# Reading the binding surface of UPF0145 protein jk0060

A phenylalanine on a loop of the bacterial UPF0145 protein jk0060 offers its ring to an approaching binder. Nearby strands mix hydrophobic side chains with acidic ones. Here a 76-residue helical minibinder is varied against that surface.

Target sequence: MIVTTTNNVEGHTIGQYLRIVSGETVAGINMFKDIGAGFRNITGGRSSAYEGEILQARETALKEMVDRALEMGAHGIVGVDVDYESLGQGGMVMVSATGTAVTFQ

Starting binder: SEDEELTEEDFKEAVYEIIRANYPDAEEADVEAAVKFFEKAYEVIENRPPSYADEEVKNRKARKLLAFIAEAFKNQ

Computed backbone of the complex, before any changes:
């Protein structure tokens, strides 16, 4: 399946615009360390694992978007965008992939 | 079930049960503070401007947040 940020794909003619498809997941960039002794001790921190969590979450969101497009018979997804939204303090991030599922002639 | 709409009260109850199941001896005040912390994350999902398929997408986001919370508490 072709997945692209562009609205068109060179060498392909769009036949049908099916619908908007999306995939979503949460990435954790902070670890809860001491919930049983007091939630007030939850701390956030940056590490190399933080970047890996975000990259993996991006791939998960994209995969779910693709799976939904495949279920409806799409040949590609155009206009793809990935959005990152903080879910408040504590470093949880909602990762959303969105695009338009299409068929090619 | 994943098909049912996840209301804010349903979300709060689920978070409470996740924490209590993994930390049965936690102080009630601490559990309630944790629930309130995650309730704020749920409210961000609820208060986003609607997307194209906003109710279905909103429900999926809320359930992804619950799944993340459940996983985060299991490694104790």
């Amino acid at each position: 399946m072709i997945v692209t940020t562009t609205n068109n794909v060179e060498g392909h003619t769009i036949g049908q615009y099916l619908r908007i498809v999306s995939g979503e997941t949460v990435a954790g960039i902070n670890m809860f360390k001491d919930i049983g002794a007091g939630f007030r001790n939850i701390t956030g921190g940056r590490s190399s694992a933080y970047e890996g969590e975000i990259l993996q979450a991006r791939e998960t969101a994209l995969k779910e978007m693709v799976d939904r497009a495949l279920e409806m018979g799409a040949h590609g997804i155009v206009g793809v965008d990935v959005d990152y939204e903080s879910l408040g303090q504590g470093g949880m991030v909602m990762v959303s992939a969105t695009g338009t599922a299409v068929t090619f002639q | 079930s994943e098909d049912e709409e996840l209301t804010e009260e349903d979300f709060k109850e689920a978070v409470y049960e996740i924490i209590r199941a993994n930390y049965p001896d936690a102080e009630e005040a601490d559990v309630e503070a944790a629930v309130k912390f995650f309730e704020k994350a749920y409210e961000v999902i609820e208060n986003r401007p609607p997307s194209y398929a906003d109710e279905e997408v909103k429900n999926r986001k809320a359930r992804k947040l619950l799944a993340f919370i459940a996983e985060a508490f299991k490694n104790q």

Every structure and binding verdict below comes from computation, and none from measurement. Each variant is built on the running best and compared with it. Substitutions are always in the binder, and target residues are marked as such.

## Helices 2 and 3 against the target's loops and strands

Binder A34 touches target F39, K61 touches target E24 and M94, and R60 bonds with target S22 and E24 while lying near target R68. What do A34->Y, R60->D and K61->Q do?

Prediction: the effect is strongly negative. Y34 reaches more of the target's loop and Q61 keeps its neighbours. D60 pairs with target R68 but sits near target E24 and E64, so repulsion between acids is a likely cost.

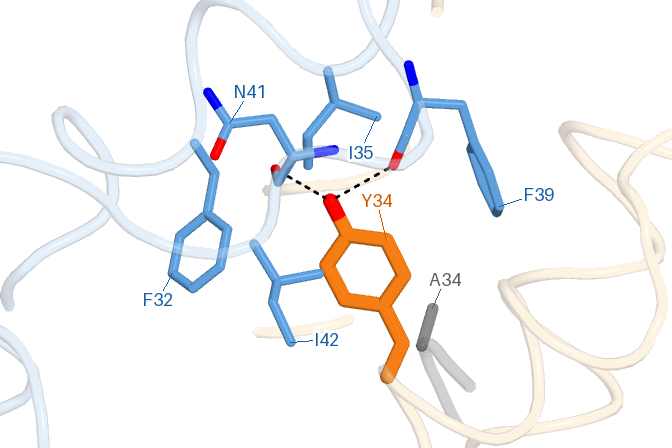
A34->Y near target F32, F39, N41 and I42, with the old side chain gray, the new one orange and target residues blue. In every panel, a dashed line is a polar contact in that particular model; the discussion ignores those that don't recur across predictions.

What about A26->K, at a position without steady contact, plus F37->V, which replaces a ring touching target F32, F39, Q89 and M92?

Prediction: this is a much poorer predicted binder. The pose shifts, V37 loses target F39 and Q89, and binder R48 loses its salt bridge to target E85. Valine may be too small here.

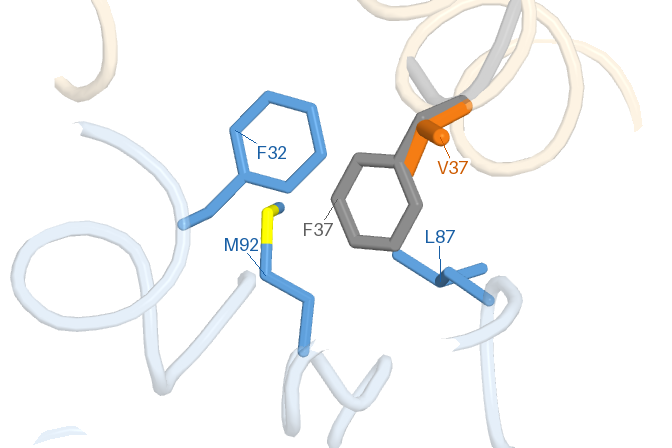
F37->V near target F32, L87 and M92, with the old binder laid onto the new pose.

Binder Y23 touches target I35, F38 meets target F32, F39 and M92, and K64 pairs with target E64. How do Y23->F, F38->Y and K64->D fare alongside R60->V, which removes the arginine facing target E24?

Prediction: the set is predicted to be very harmful. No reliable placement emerges, leaving no contacts to read. Losing positive charges opposite the target's glutamates is a plausible cause.

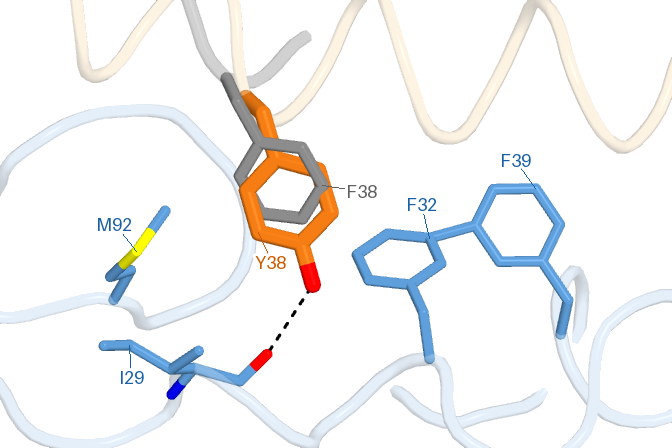
F38->Y near target I29, F32, F39 and M92.

Binder Y23, V57 and A72 touch target I35, E24 and F32 respectively, while A53 has no steady partner. What follows from Y23->H, A53->M, V57->A and A72->Q?

Prediction: a large negative effect. The binder's position becomes uncertain, so contacts cannot explain the result or single out a substitution.

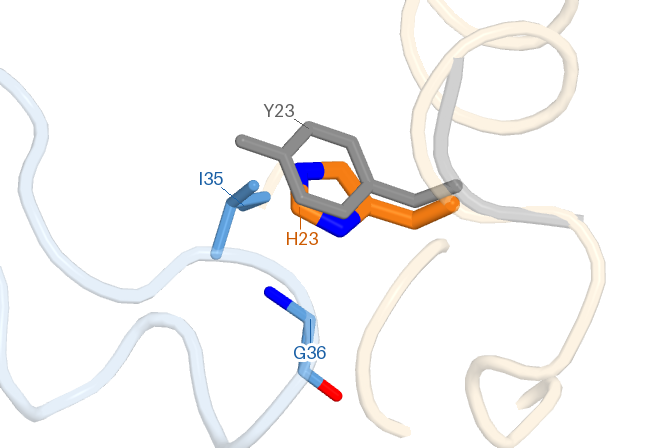
Y23->H near target I35 and G36, with the variant laid onto the earlier pose.

Binder F37 lies among the target's loop phenylalanines, V44 against target L87, and V57 and K61 against target E24. What happens with F37->I, V44->K, V57->A and K61->A?

Prediction: this is a better predicted binder, and it becomes the running best with all four substitutions. I37 holds target F39 and Q89, K44 still meets target L87, and binder I45 and R48 gain target L87 and M94. Smaller side chains may let the helices settle differently, though none can be credited alone.

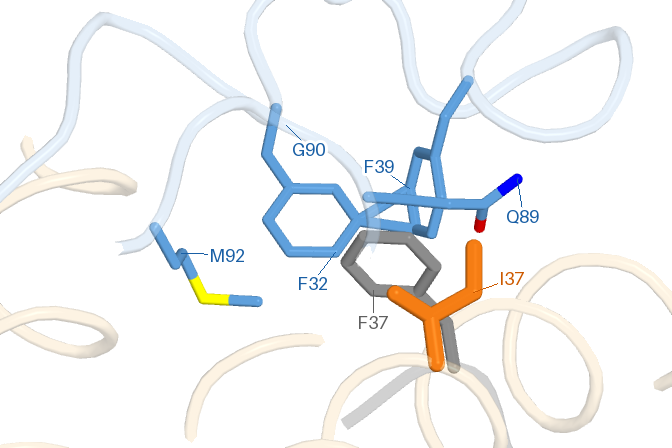
F37->I near target F32, F39, Q89 and M92.

Binder Y23 now hydrogen-bonds to the backbone of target F32 and K33, and K44 rests against target L87. What do Y23->H and the reversal K44->V bring?

Prediction: the pair is predicted to be very harmful. The pose moves, H23 lacks those bonds, and V44 trades target L87 for target E85 and M94. Lysine may suit this spot because its long stem can cover leucine while its charge stays near the target's acids.

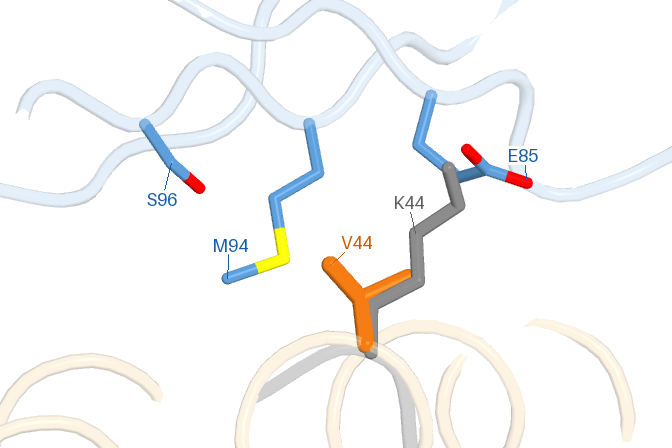
K44->V near target E85, M94 and S96, with the old binder laid onto the new pose.

## The rim of the interface and the helix faces within it

In the running best, binder N22 and A72 lack steady contacts and D54 only grazes target R19. Do N22->Y, D54->S and A72->Q matter?

Prediction: they are predicted to be harmless, with no clear gain, and are not kept. Q72 reaches target F32, while Y22 and S54 have no steady partner.

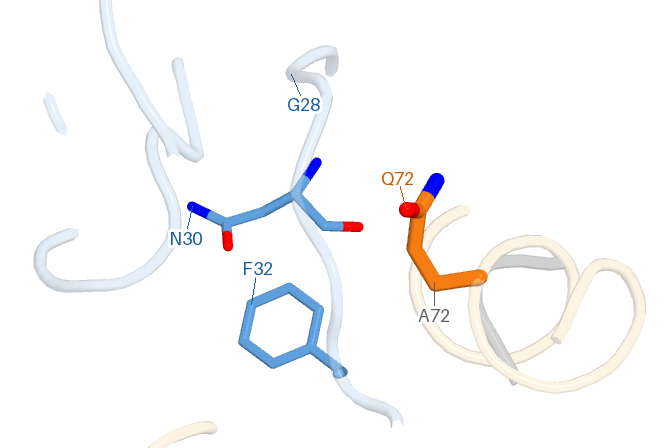
A72->Q near target G28, N30 and F32.

Binder D30 skims target I35 and G36, F38 contacts target M31, F32 and M92, and F68 covers target V26, A27, G28 and M92. How do D30->E, F38->L and F68->S fare?

Prediction: the effect is negative. In a shifted pose, E30 bonds to the target's loop backbone, L38 meets target V26 and M92, and S68 bonds to target T25. These polar links probably cannot replace the hydrophobic cover of the rings.

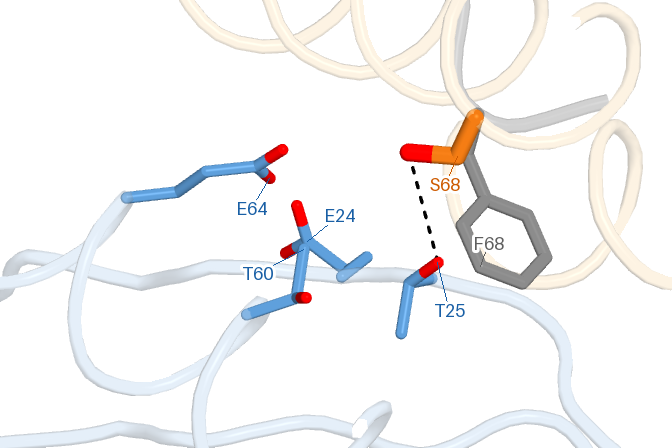
F68->S near target E24, T25, T60 and E64, with the old binder laid onto the new pose.

Binder E5 and A72 have no steady partners, and Y52 brushes target S96. What comes of E5->I, Y52->K and A72->Q?

Prediction: the effect is positive, and all three enter the running best. Q72 hydrogen-bonds to the backbone of target N30, K52 grazes target D83, and I5 stays clear. The bond or the added charge may help, but A72->Q brought no gain in its previous combination.

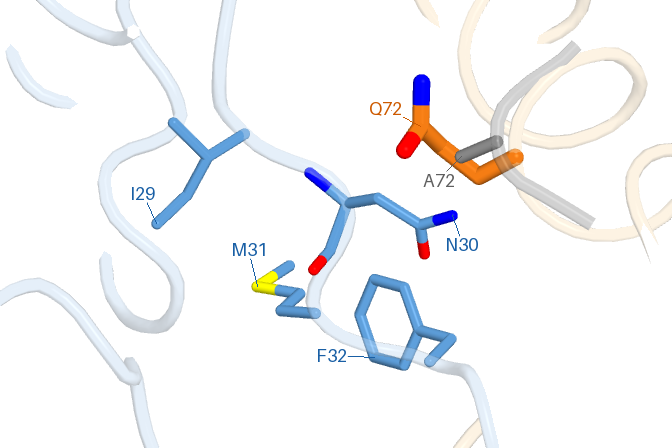
A72->Q near target I29, N30, M31 and F32.

Binder A26 grazes target I35, K44 and I45 touch target L87, and K64 meets target T25 and E64. What is the effect of A26->L, K44->I, I45->M and K64->R?

Prediction: the variant is a poorer predicted binder. L26, I44 and M45 add contacts and R64 keeps the salt bridge, but binder R48 loses its bonds to target E85 and S96. Extra bulk may displace that arginine.

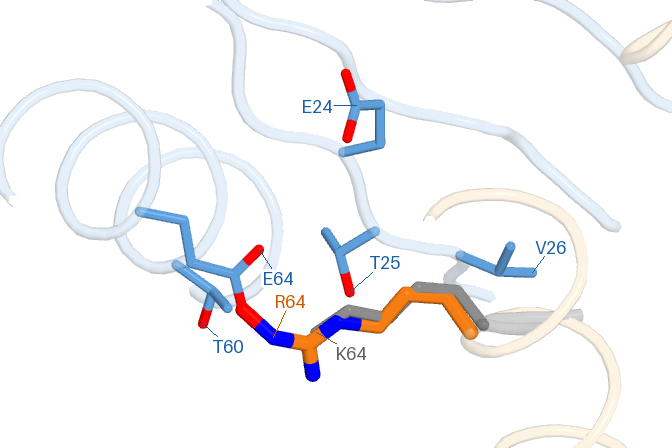
K64->R near target E24, T25, T60 and E64.

With binder Y23 against target I35 and A34 against target F39, what do Y23->H and A34->L change?

Prediction: the effect is about neutral, and the running best stands. H23 keeps target I35, while L34 moves to target F32 and I35. Histidine at 23 therefore seems tolerable in this setting.

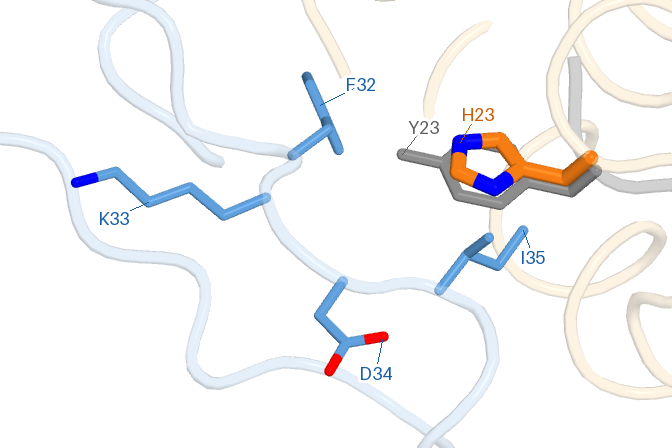
Y23->H near target F32, K33, D34 and I35.

Binder F38 touches target M31, F32 and M92, A41 touches target L87, K64 pairs with target E64, and N75 is free. What about F38->M, A41->V, K64->Y and N75->F?

Prediction: the combination is predicted to be very harmful. V41 adds target M92, but M38 retains only target F32, and Y64 offers target E64 a hydrogen bond in place of a salt bridge. Both the lost ring and the lost charge probably cost.

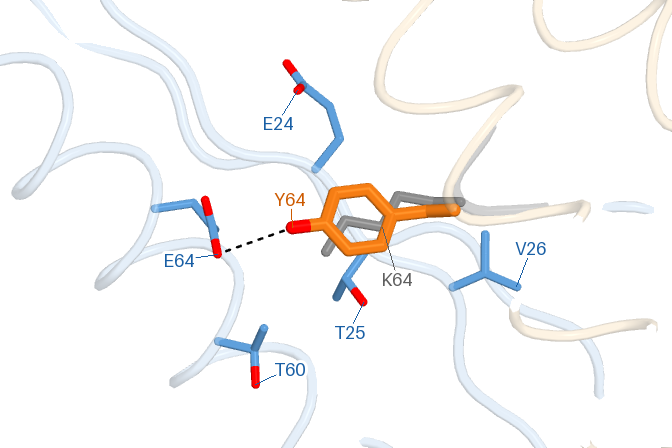
K64->Y near target E24, T25, T60 and E64.

## Helix 3 and its neighbours on the target's sheet

Binder R60, K64 and F68 line up along target S22 to G28, while K52 brushes target D83. How does the design take K52->R, R60->K, K64->A and F68->I?

Prediction: it is a far poorer predicted binder. The pose shifts, R52 and A64 have no steady contacts, and K60 and I68 only skim target R68 and V26. Positive charge at 60 is evidently not enough to hold the helix once its neighbours shrink.

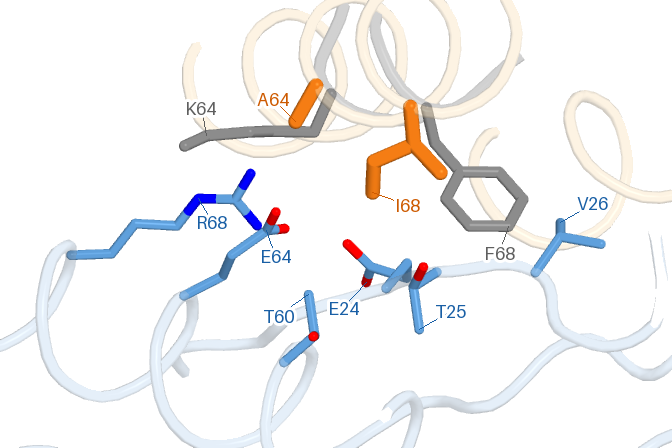
F68->I and K64->A near target E24, V26, E64 and R68, with the old binder laid onto the new pose.

Binder I37 touches target Q89, K52 grazes target D83, R60 pairs with target E24, and L65 meets target V26. What results from I37->D, K52->H, R60->E and L65->N?

Prediction: the effect is sharply negative. The binder finds no dependable position. Likely liabilities are an acid facing target E24 and polar groups on hydrophobic surfaces.

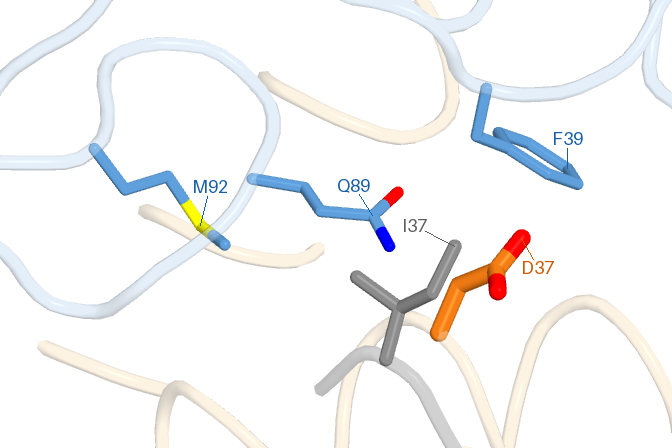
I37->D near target F39, Q89 and M92, with the variant laid onto the earlier pose.

Binder Y23 touches target I35, A57 skims target S22 and E24, and F73 meets target F32 and F39. How do Y23->F, A57->K and F73->L compare?

Prediction: they are predicted to be harmful. F23 and L73 keep the same partners and K57 presses on target S22 and E24, while binder A61 loses target E24 and R48 loses target S96. The contacts give no clear explanation.

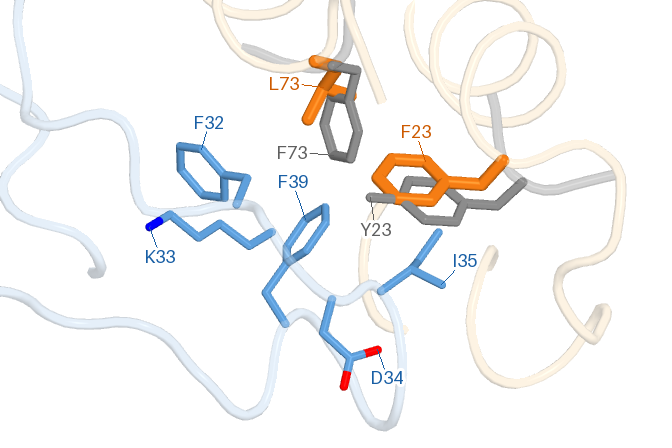
Y23->F and F73->L near target F32, I35 and F39.

Binder R60 and K64 form salt bridges with target E24 and E64. What if R60->W and K64->L make both positions hydrophobic?

Prediction: a much poorer predicted binder results, with no trustworthy placement. As nothing else changes, this pair is responsible, probably because the target's acids lose their charged partners.

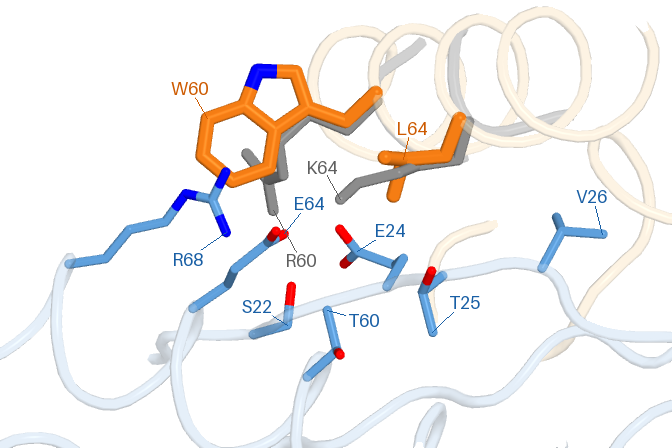
K64->L and R60->W near target S22, E24, E64 and R68, with the variant laid onto the earlier pose.

Neither binder A53 nor I69 touches the target steadily. What do A53->M and I69->A do?

Prediction: the pair is predicted to be helpful and joins the running best. M53 reaches target M94, while A69 has no steady contact. Binder A34 and I37 gain target F32, and D30 pairs with target R40. Methionine may extend the hydrophobic patch, but I69->A could also contribute by changing how the helices sit.

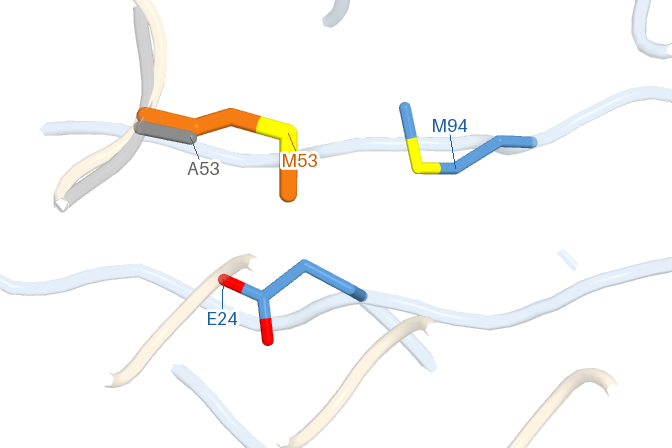
A53->M near target E24 and M94.

Binder A29 is free, D30 pairs with target R40, I37 touches target F32 and Q89, and K64 pairs with target E64. What about A29->R, D30->Q, I37->G and K64->A?

Prediction: the effect is negative. Both salt bridges vanish, R29 finds no partner, and G37 only skims the target. Glycine may also loosen helix 2.

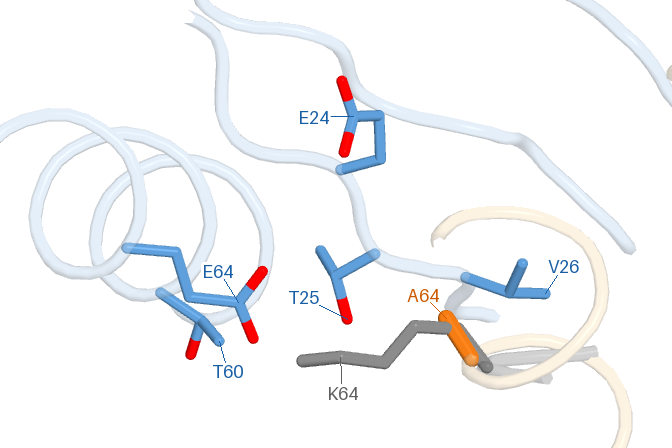
K64->A near target E24, T25, T60 and E64.

Binder Y23 touches target F39, K44 target L87 and L65 target V26, while R48 pairs with target D83 and E85. What follows from Y23->V, K44->S, R48->L and L65->F?

Prediction: this variant is a poorer predicted binder. F65 extends to target L87 and M92, but V23, S44 and L48 make only glancing contact. The added ring probably cannot repay the lost packing and salt bridges.

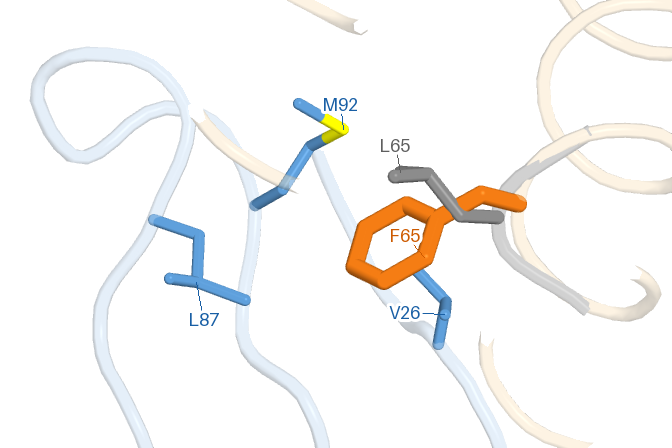
L65->F near target V26, L87 and M92.

## The whole interface

The overall best is the variant that adds A53->M and I69->A. It also carries E5->I, F37->I, V44->K, Y52->K, V57->A, K61->A and A72->Q. It is a far better predicted binder than the start, and its interface is modelled with confidence.

Final binder: SEDEILTEEDFKEAVYEIIRANYPDAEEADVEAAVKIFEKAYEKIENRPPSKMDEEAKNRAARKLLAFAAEQFKNQ

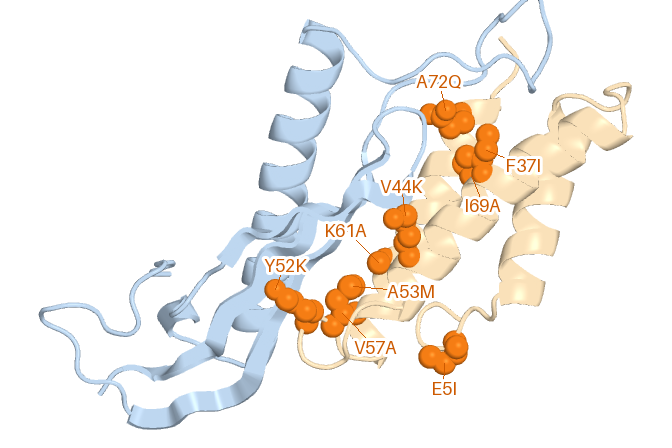
The final complex, with the target pale blue, the binder pale orange and side chains that differ from the start as orange spheres.

The predictions favor a hydrophobic centre bordered by matched charges, although grouped substitutions leave individual contributions uncertain. In the centre, binder F38, F68 and F73 provide rings for target F32, F39, M92 and the stretch from V26 to G28, supported by I37 and L65. Binder A41, I45, M53 and the stem of K44 cover target L87 and M94.

Around that centre, the predictions favor binder R60 opposite target E24, K64 opposite target E64, and R48 opposite target D83 and E85. Binder D30 and E56 meet target R40 and R19, and Q72 bonds to the backbone of the target's loop. Alanine suits binder positions 57 and 61.

They disfavor acidic or hydrophobic replacements at binder 60 and 64, loss of the rings at 38 and 68, very small or acidic residues at 37, and added bulk that comes at the expense of a salt bridge.